Biochemist: The target is a bacterial phosphomevalonate dehydratase small subunit-like domain-containing protein.

Target sequence: MAETSWQARGVVRGVADGAALVSQTALSFLGDLDIRSGRVVGRSSDLCGECVAGRVLVLPASRGSAGAWRFLYQLKMHDTHPAALILREMPDPSVTQGAILAEVPVVVAPEGTFWTNMRGGDILRVDGSSGRIERCQR

Starting nanobody, numbered sequentially: QVQLQESGGGLVQAGGSLRLSCAASGSITSGDLAGWYRQAPGKQREFVAISFLTITRYAGSVKGRFTISRDNAKNTVYLQMNSLEPEDTAVYYCNVRTEDNAYWGQGTQVTVSA

This is the structural model for those sequences.
């Protein structure tokens, strides 16, 4: 039976769902995204050209400088922000603070079956308080 | 360069209230991110509240009981803590984040007895 639920570490509370957008590379909230469109413009990202708006981003890591919190807030103001973040590694503090401002749930999923079972386009529900990740039926 | 100094901590019985203050040595504006964090013994520092422009956000465990506010004319950030519980016992830290820098205070102890 394929897994449909996983336990992660909750980092930023909130509940959201969206289609998964899966990357094998880190994403920089200062350098890789266009605020107005939500599109990935960073050339080093394997998501380049994709739109993050309303998606559950599944990333090995996210990067940010001291100013990433402000950038995440700006995405929220343009309604181009992701629905949630699922990360392999803990985010930088600036990214965490920005996600709190933007009300973007964040979890850190442990090494294991989540990462081997994840498919782009799956509808995922993320609960940043409990750490629960669920694959939803359409 | 901004230095932050917290005050207002102390010992209080469950159900009581405290108001924490964080005085900044330099100008802070509504465009700077201000926040409160806490650390109980043996635990990681955890988010309590943040303020940016007209927006406030709270940890779920304190929402409805704690209120962050700021007086930018006095370069001061406040945390009003009502209905305190023993689980709120921690060192409380003030944080201000500008575009380029983050500043932390040294902390003030809050102890809530049953």
């Amino acid at each position: 039976m394929a897994e449909t639920s996983w336990q992660a570490r909750g980092v930023v509370r909130g509940v959201a769902d969206g289609a998964a957008l899966v990357s094998q590379t880190a994403l920089s909230f200062l350098g890789d995204l266009d605020i107005r469109s939500g599109r990935v413009v960073g050339r080093s990202s394997d998501l380049c050209g994709e739109c993050v708006a309303g998606r559950v981003l599944v990333l090995p890591a996210s990067r940010g400088s001291a100013g990433a919190w402000r950038f995440l807030y700006q995405l929220k103001m343009h309604d181009t922000h992701p629905a949630a973040l699922i990360l392999r590694e803990m985010p930088d503090p600036s990214v965490t603070q920005g996600a709190i401002l933007a009300e973007v749930p964040v979890v850190v999923a442990p090494e294991g079956t989540f990462w081997t079972n994840m498919r782009g386009g799956d509808i995922l529900r993320v609960d940043g308080s409990s750490g629960r990740i669920e694959r939803c039926q359409r | 360069q901004v230095q932050l100094q917290e005050s207002g901590g102390g010992l209080v019985q469950a159900g009581g209230s405290l108001r924490l203050s964080c005085a900044a040595s330099g100008s802070i504006t509504s465009g700077d991110l201000a926040g409160w964090y806490r650390q109980a013994p043996g635990k990681q520092r955890e988010f309590v509240a943040i303020s940016f422009l007209t927006i406030t956000r709270y940890a779920g465990s304190v929402k409805g009981r704690f209120t962050i506010s700021r007086d930018n004319a006095k370069n001061t950030v406040y945390l009003q803590m009502n209905s305190l519980e023993p689980e709120d016992t921690a060192v409380y830290y003030c944080n201000v984040r500008t575009e380029d820098n983050a500043y932390w205070g040294q902390g003030t102890q809050v102890t809530v007895s049953a």

Structural biologist: Every structure and every shift in binding here is a computed prediction, unconfirmed by measurement.

Biochemist: What does Leu33Val do in the nanobody's CDR1?

Structural biologist: Predicted affinity decreases. Leu33 rests against the target's Trp69 and Gln97. The shorter, beta-branched valine may fit that spot poorly, but the variant cannot be placed reliably, so its contacts are unknown.

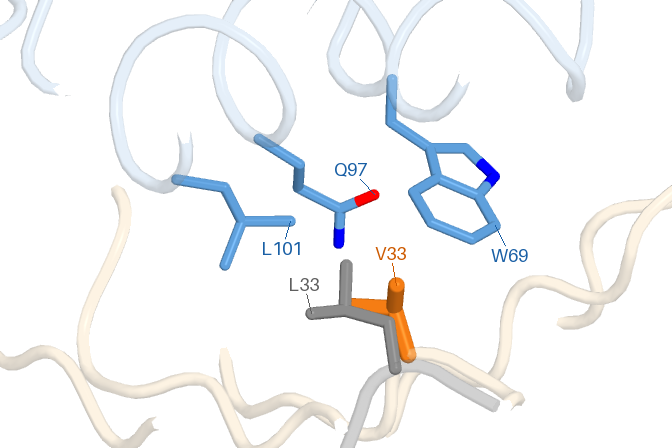
Leu33Val near Trp69, Gln97 and Leu101, with the old side chain gray, the new one orange and target residues blue. These views use one predicted model apiece and draw its polar contacts as dashes; a bond that most other predictions lack is treated as absent in the text.

Biochemist: And Ile50Lys + Phe52Tyr, in CDR2?

Structural biologist: It scores far below the start, with no dependable binding mode. Ile50 lies against the target's Ile100 and Leu101, and Phe52 against Trp69, Tyr73 and Leu101. Burying a charge or a hydroxyl on that hydrophobic surface is plausibly costly.

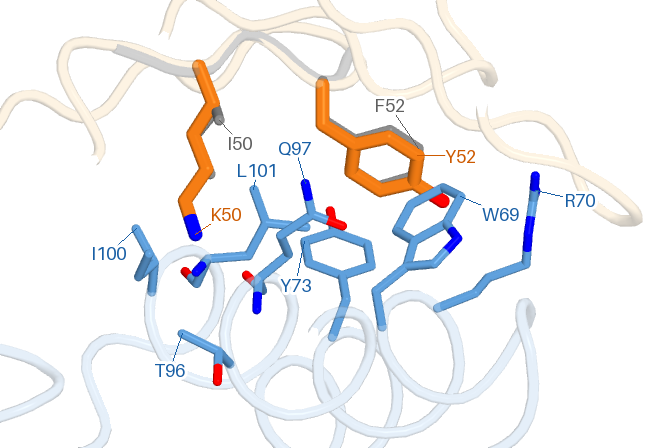
Ile50Lys + Phe52Tyr laid onto the earlier pose, near target Trp69, Tyr73, Ile100 and Leu101.

Biochemist: What about Ile50Arg + Ala59Gly?

Structural biologist: It underperforms badly in silico, and its placement is uncertain. Ala59 only grazes the target's Arg13, so I suspect the charge facing Ile100 and Leu101, although the replacements are not separated.

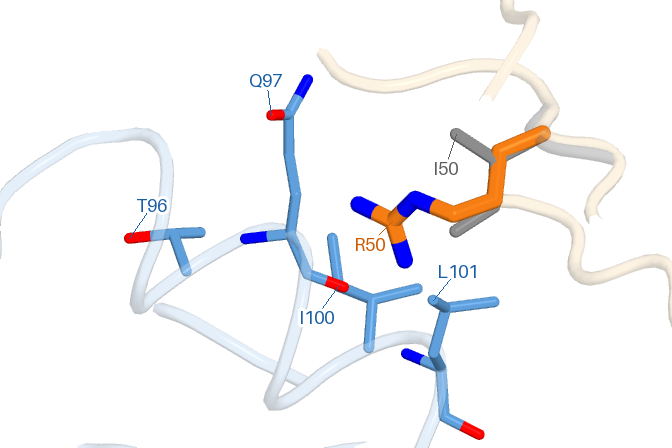
Ile50Arg laid onto the earlier pose, near target Gln97, Ile100 and Leu101.

Biochemist: How does Leu33Phe fare?

Structural biologist: Predicted affinity decreases sharply. No trustworthy complex emerges, but a rigid ring may be too bulky for leucine's place beside the target's Trp69 and Gln97.

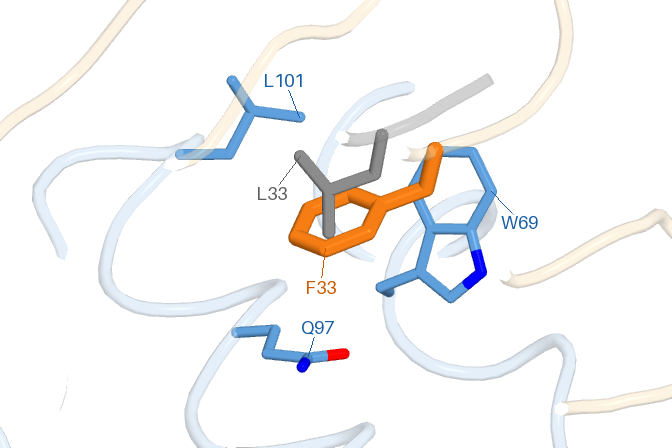
Leu33Phe beside target Trp69, Gln97 and Leu101.

Biochemist: And Leu33Pro + Arg57Gly?

Structural biologist: It scores far below the start, without a reliable pose. In CDR2, Arg57 contacts the target's Ile100, hydrogen-bonds to the Leu101 backbone and forms a salt bridge with Glu103. Glycine has no side chain to offer there, and proline could distort CDR1.

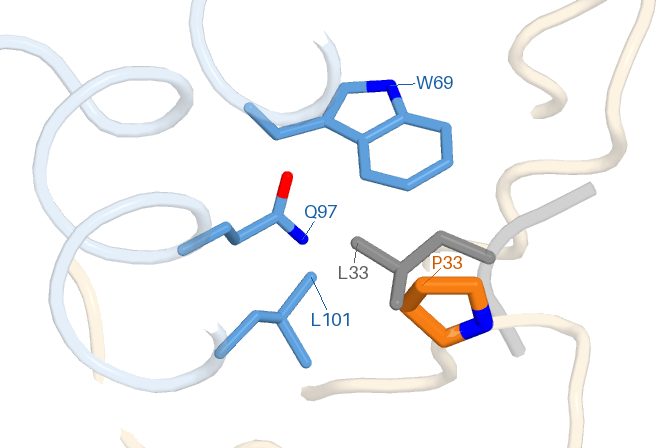
Leu33Pro beside target Trp69, Gln97 and Leu101.

Biochemist: What happens with Leu53Glu + Arg97Asn?

Structural biologist: Predicted affinity increases, making this the current lead. In CDR2, Glu53 gives up most of leucine's contact with the target's Tyr73. In CDR3, Asn97 loses arginine's packing against target Ser94 and Gln97 but keeps the Trp69 contact and the hydrogen bond to Gln97. The binder's Glu99 also gains a salt bridge to target Arg70. A compact amide may let the loop settle better, though either replacement could contribute.

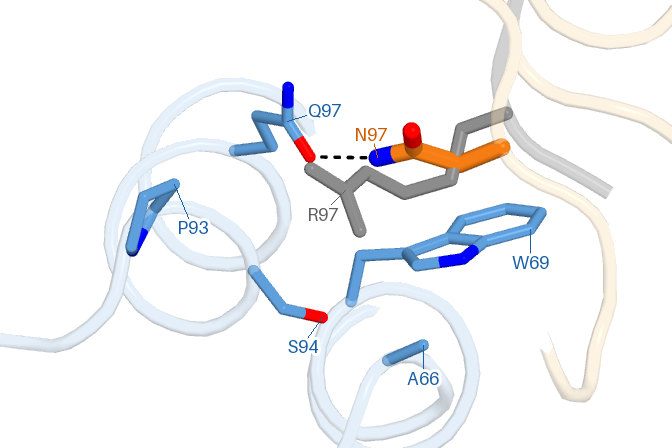
Arg97Asn among target Trp69, Ser94 and Gln97.

Biochemist: From there, what does Leu33Arg + Ile50Thr do?

Structural biologist: It scores far below the current lead and cannot be positioned with confidence. Leu33 touches the target's Trp69, Gln97 and now Leu101, where a long, charged arginine may not fit. Threonine also offers Ile100 and Leu101 less hydrophobic surface.

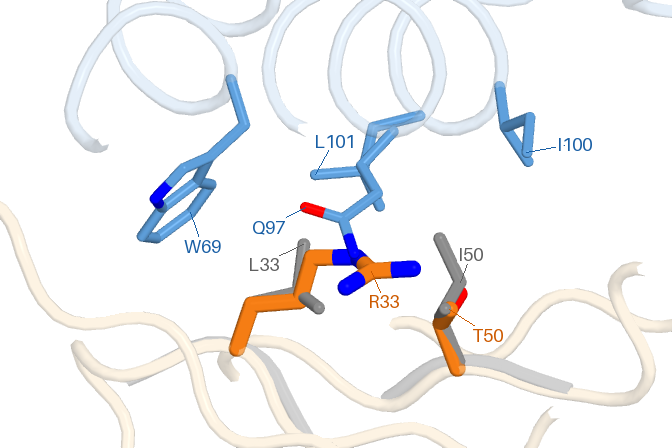
Leu33Arg + Ile50Thr laid onto the earlier pose, near target Trp69, Gln97, Ile100 and Leu101.

Biochemist: And Leu33Asn?

Structural biologist: It outperforms the current lead in silico and is carried forward. Of leucine's target partners, Asn33 keeps only Trp69, while the binder's Ile50 shifts from target Ile100 to Gln97. These contacts do not clearly explain the gain, though a small polar group may suit the neighborhood of Gln97.

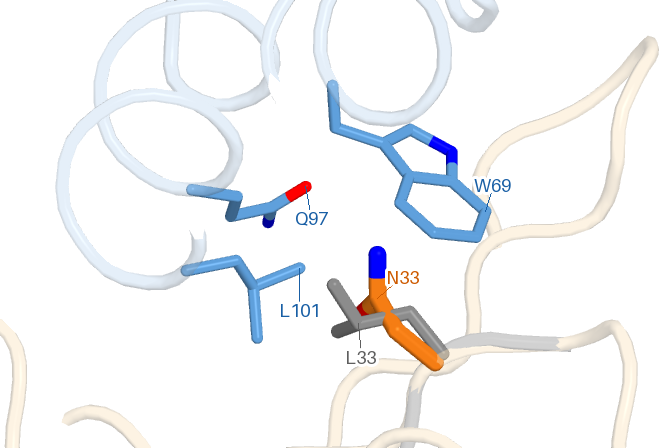
Leu33Asn beside target Trp69, Gln97 and Leu101.

Biochemist: How about Ile50Met + Arg57Phe?

Structural biologist: Predicted affinity decreases. Met50 adds contact with the target's Ile100, while Phe57 lies against Arg13 and Ile100 but loses the Glu103 salt bridge. The binder's Tyr37 gains target Pro93, and its Ile55 trades target Tyr73 for Leu101. The lost charge pair may outweigh the added packing.

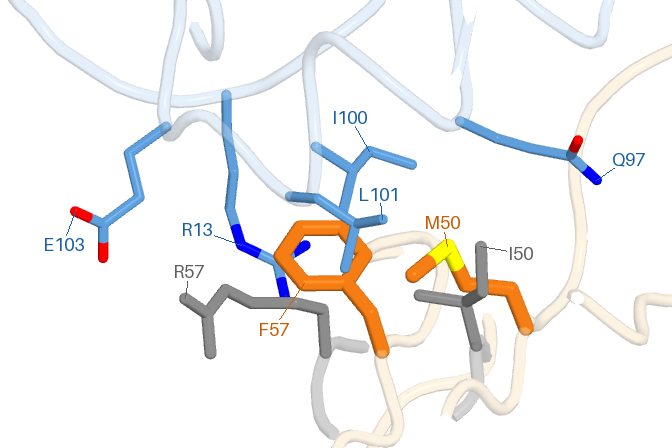
Ile50Met + Arg57Phe near target Arg13, Ile100, Leu101 and Glu103.

Biochemist: What comes of Asp32Tyr + Glu99Gly?

Structural biologist: It scores above the current lead, and both replacements stay. Position 32 only brushes the target's Trp69, before and after. Glu99 is by now making little contact, whereas Gly99 forms a backbone-to-backbone hydrogen bond with target Gly67. The binder's Asn33 and Asn97 gain hydrogen bonds to target Gln97 and the Ala66 backbone, respectively, although Thr98 loses its backbone bond to target Trp69. Glycine's flexibility may bring CDR3 closer, but its effect is not isolated.

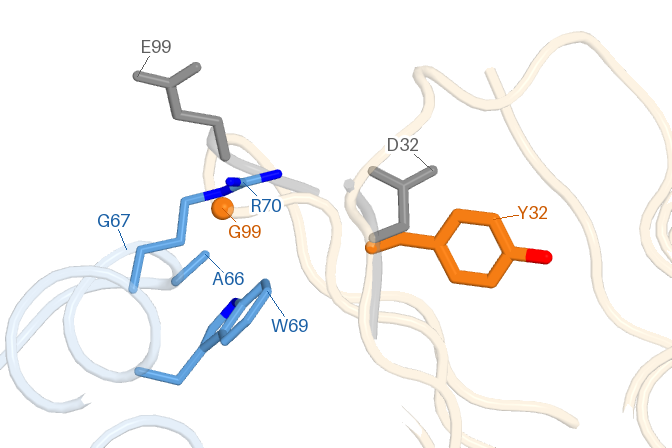
Asp32Tyr + Glu99Gly near target Ala66, Gly67, Trp69 and Arg70.

Biochemist: And Asn33Leu + Asn101Asp?

Structural biologist: Predicted affinity decreases steeply. Leucine regains its packing against the target's Gln97 and Leu101 but forfeits the hydrogen bond to Gln97, and the binder's Ile50 returns to target Ile100. Binder position 101 stays at the fringe, near target Ala66. This fits the earlier preference for Asn33, though the new negative charge may also matter.

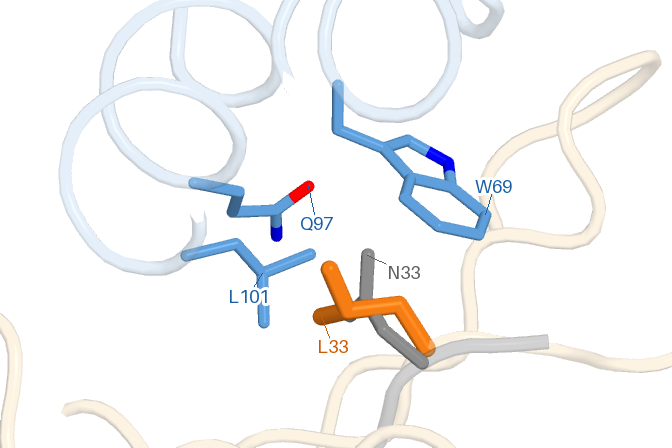
Asn33Leu beside target Trp69, Gln97 and Leu101.

Biochemist: What about Asn101Arg alone?

Structural biologist: It scores about level with the current lead, so Asn101 stays. Either side chain merely skims the target's Ala66, suggesting little role in the interface.

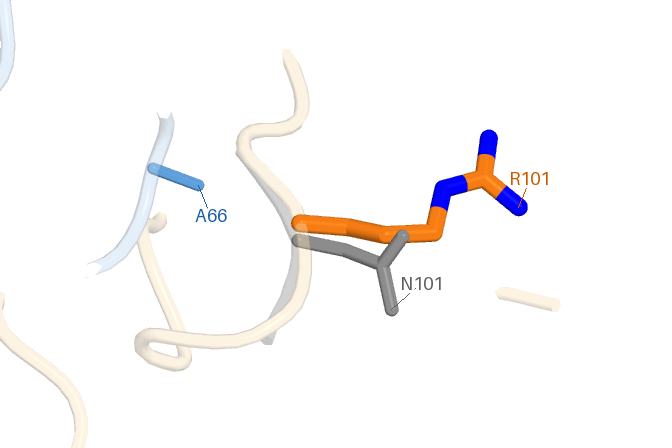
Asn101Arg near target Ala66.

Biochemist: How does Gly31Ile + Tyr58Trp do?

Structural biologist: It underperforms in silico. Trp58 preserves the backbone hydrogen bond to the target's Arg13, and the binder's Lys63 no longer sits near that like charge. However, binder positions 31 and 98 both lose backbone hydrogen bonds to target Arg70. Isoleucine's bulk may disturb the close approach that glycine allows.

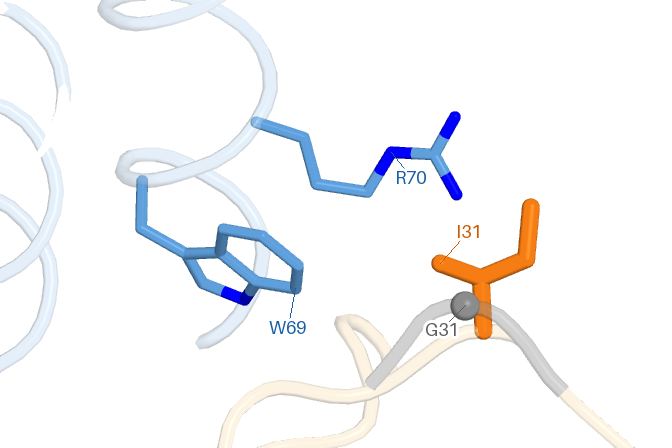
Gly31Ile near target Trp69 and Arg70.

Biochemist: And Ala102Met, in CDR3?

Structural biologist: Predicted affinity increases, and this becomes the current lead. Alanine hardly reaches the target's Ala66, whereas methionine settles against Pro93 and Ser94. The binder's Asn97 also gains a hydrogen bond to that serine. The long, flexible side chain seems to fill unused space.

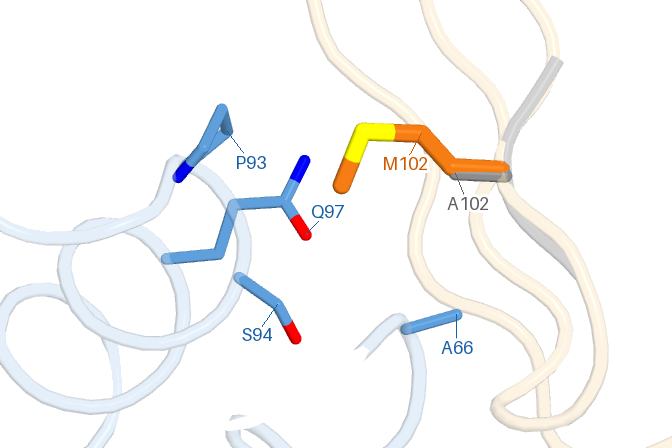
Ala102Met among target Ala66, Pro93, Ser94 and Gln97.

Biochemist: What does Met102Gly do?

Structural biologist: It scores below the current lead. Packing against the target's Pro93 and Ser94 disappears, as does the bond from binder Asn97 to Ser94, supporting the value of a side chain that reaches them.

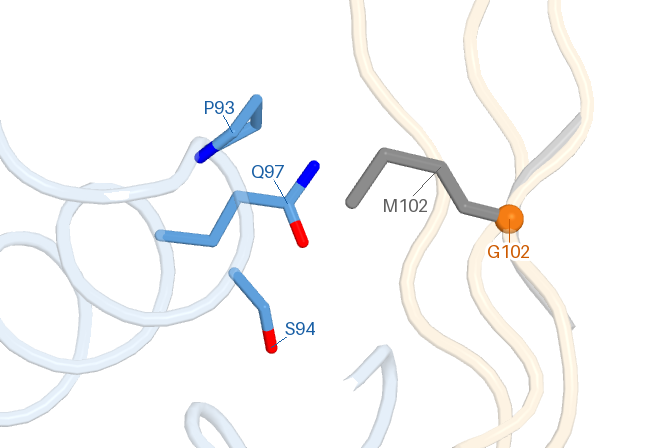
Met102Gly near target Pro93, Ser94 and Gln97.

Biochemist: And Tyr58Asp + Thr98Trp?

Structural biologist: It underperforms by a wide margin in silico. Asp58 keeps the backbone bond to the target's Arg13 and adds a salt bridge, but Trp98 finds no stable contact. Binder positions 31 and 98 lose their bonds to target Arg70, Asn33 its bond to target Gln97, and Asn97 its bond to the target's Ala66 backbone. The new charge pair apparently cannot repay that disruption.

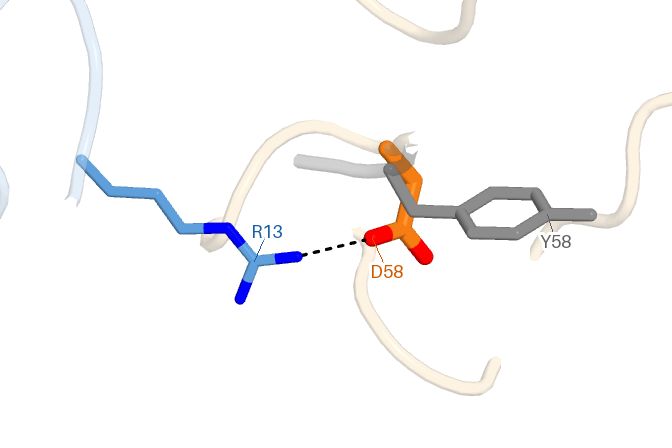
Tyr58Asp beside target Arg13.

Biochemist: What about Asn97Arg?

Structural biologist: Predicted affinity decreases greatly. Asn97 hydrogen-bonds to the target's Trp69, Ser94, Gln97 and Ala66 backbone. Arginine is probably too long for that network, although the variant's pose is too uncertain to show it.

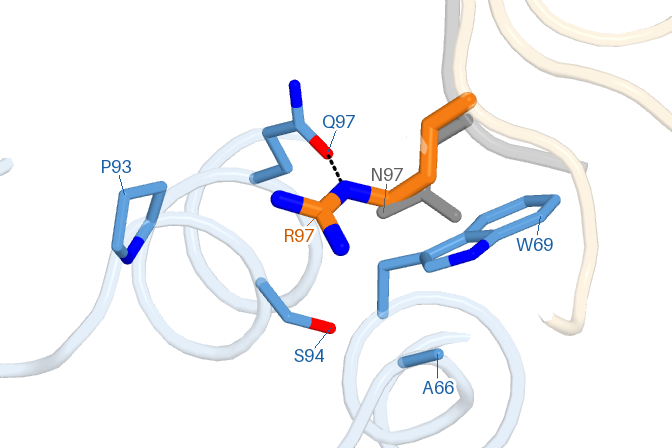
Asn97Arg among target Ala66, Trp69, Ser94 and Gln97.

Biochemist: Which design comes out best overall?

Structural biologist: The one carrying Asp32Tyr + Leu33Asn + Leu53Glu + Arg97Asn + Glu99Gly + Ala102Met. It scores far above the start, with a confidently predicted interface.

Its sequence: QVQLQESGGGLVQAGGSLRLSCAASGSITSGYNAGWYRQAPGKQREFVAISFETITRYAGSVKGRFTISRDNAKNTVYLQMNSLEPEDTAVYYCNVNTGDNMYWGQGTQVTVSA

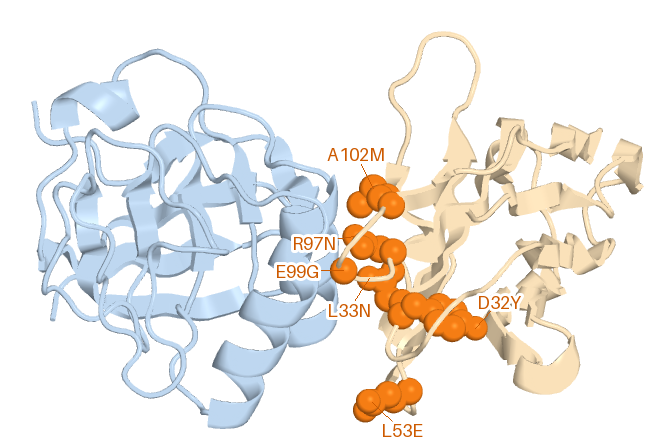
The whole final complex, with the target pale blue, the binder pale orange and side chains that differ from the start as orange spheres.

Biochemist: So what does this target want from a binder?

Structural biologist: The predictions favor compact amides at binder positions 33 and 97, which lie against the target's Trp69 and join binder Tyr37 and Asn95 in hydrogen-bonding to target Gln97. Beside this polar center, the hydrophobic Phe47, Ile50, Phe52 and Ile55 cover the target's Trp69, Tyr73, Ile100 and Leu101. Arg57 supplies a positive charge for target Glu103, and Met102 has the reach for target Pro93 and Ser94. Gly31, Thr98 and Gly99 bond through their backbones to the target's Arg70 and Gly67, which small side chains probably permit.

The predictions argue against hydrophobic residues at 33, arginine at 97 and very short side chains at 102. Less certainly, because the evidence comes from paired replacements, they disfavor positive charge at 33 or 50, bulk at 31 or 98, and losing Arg57.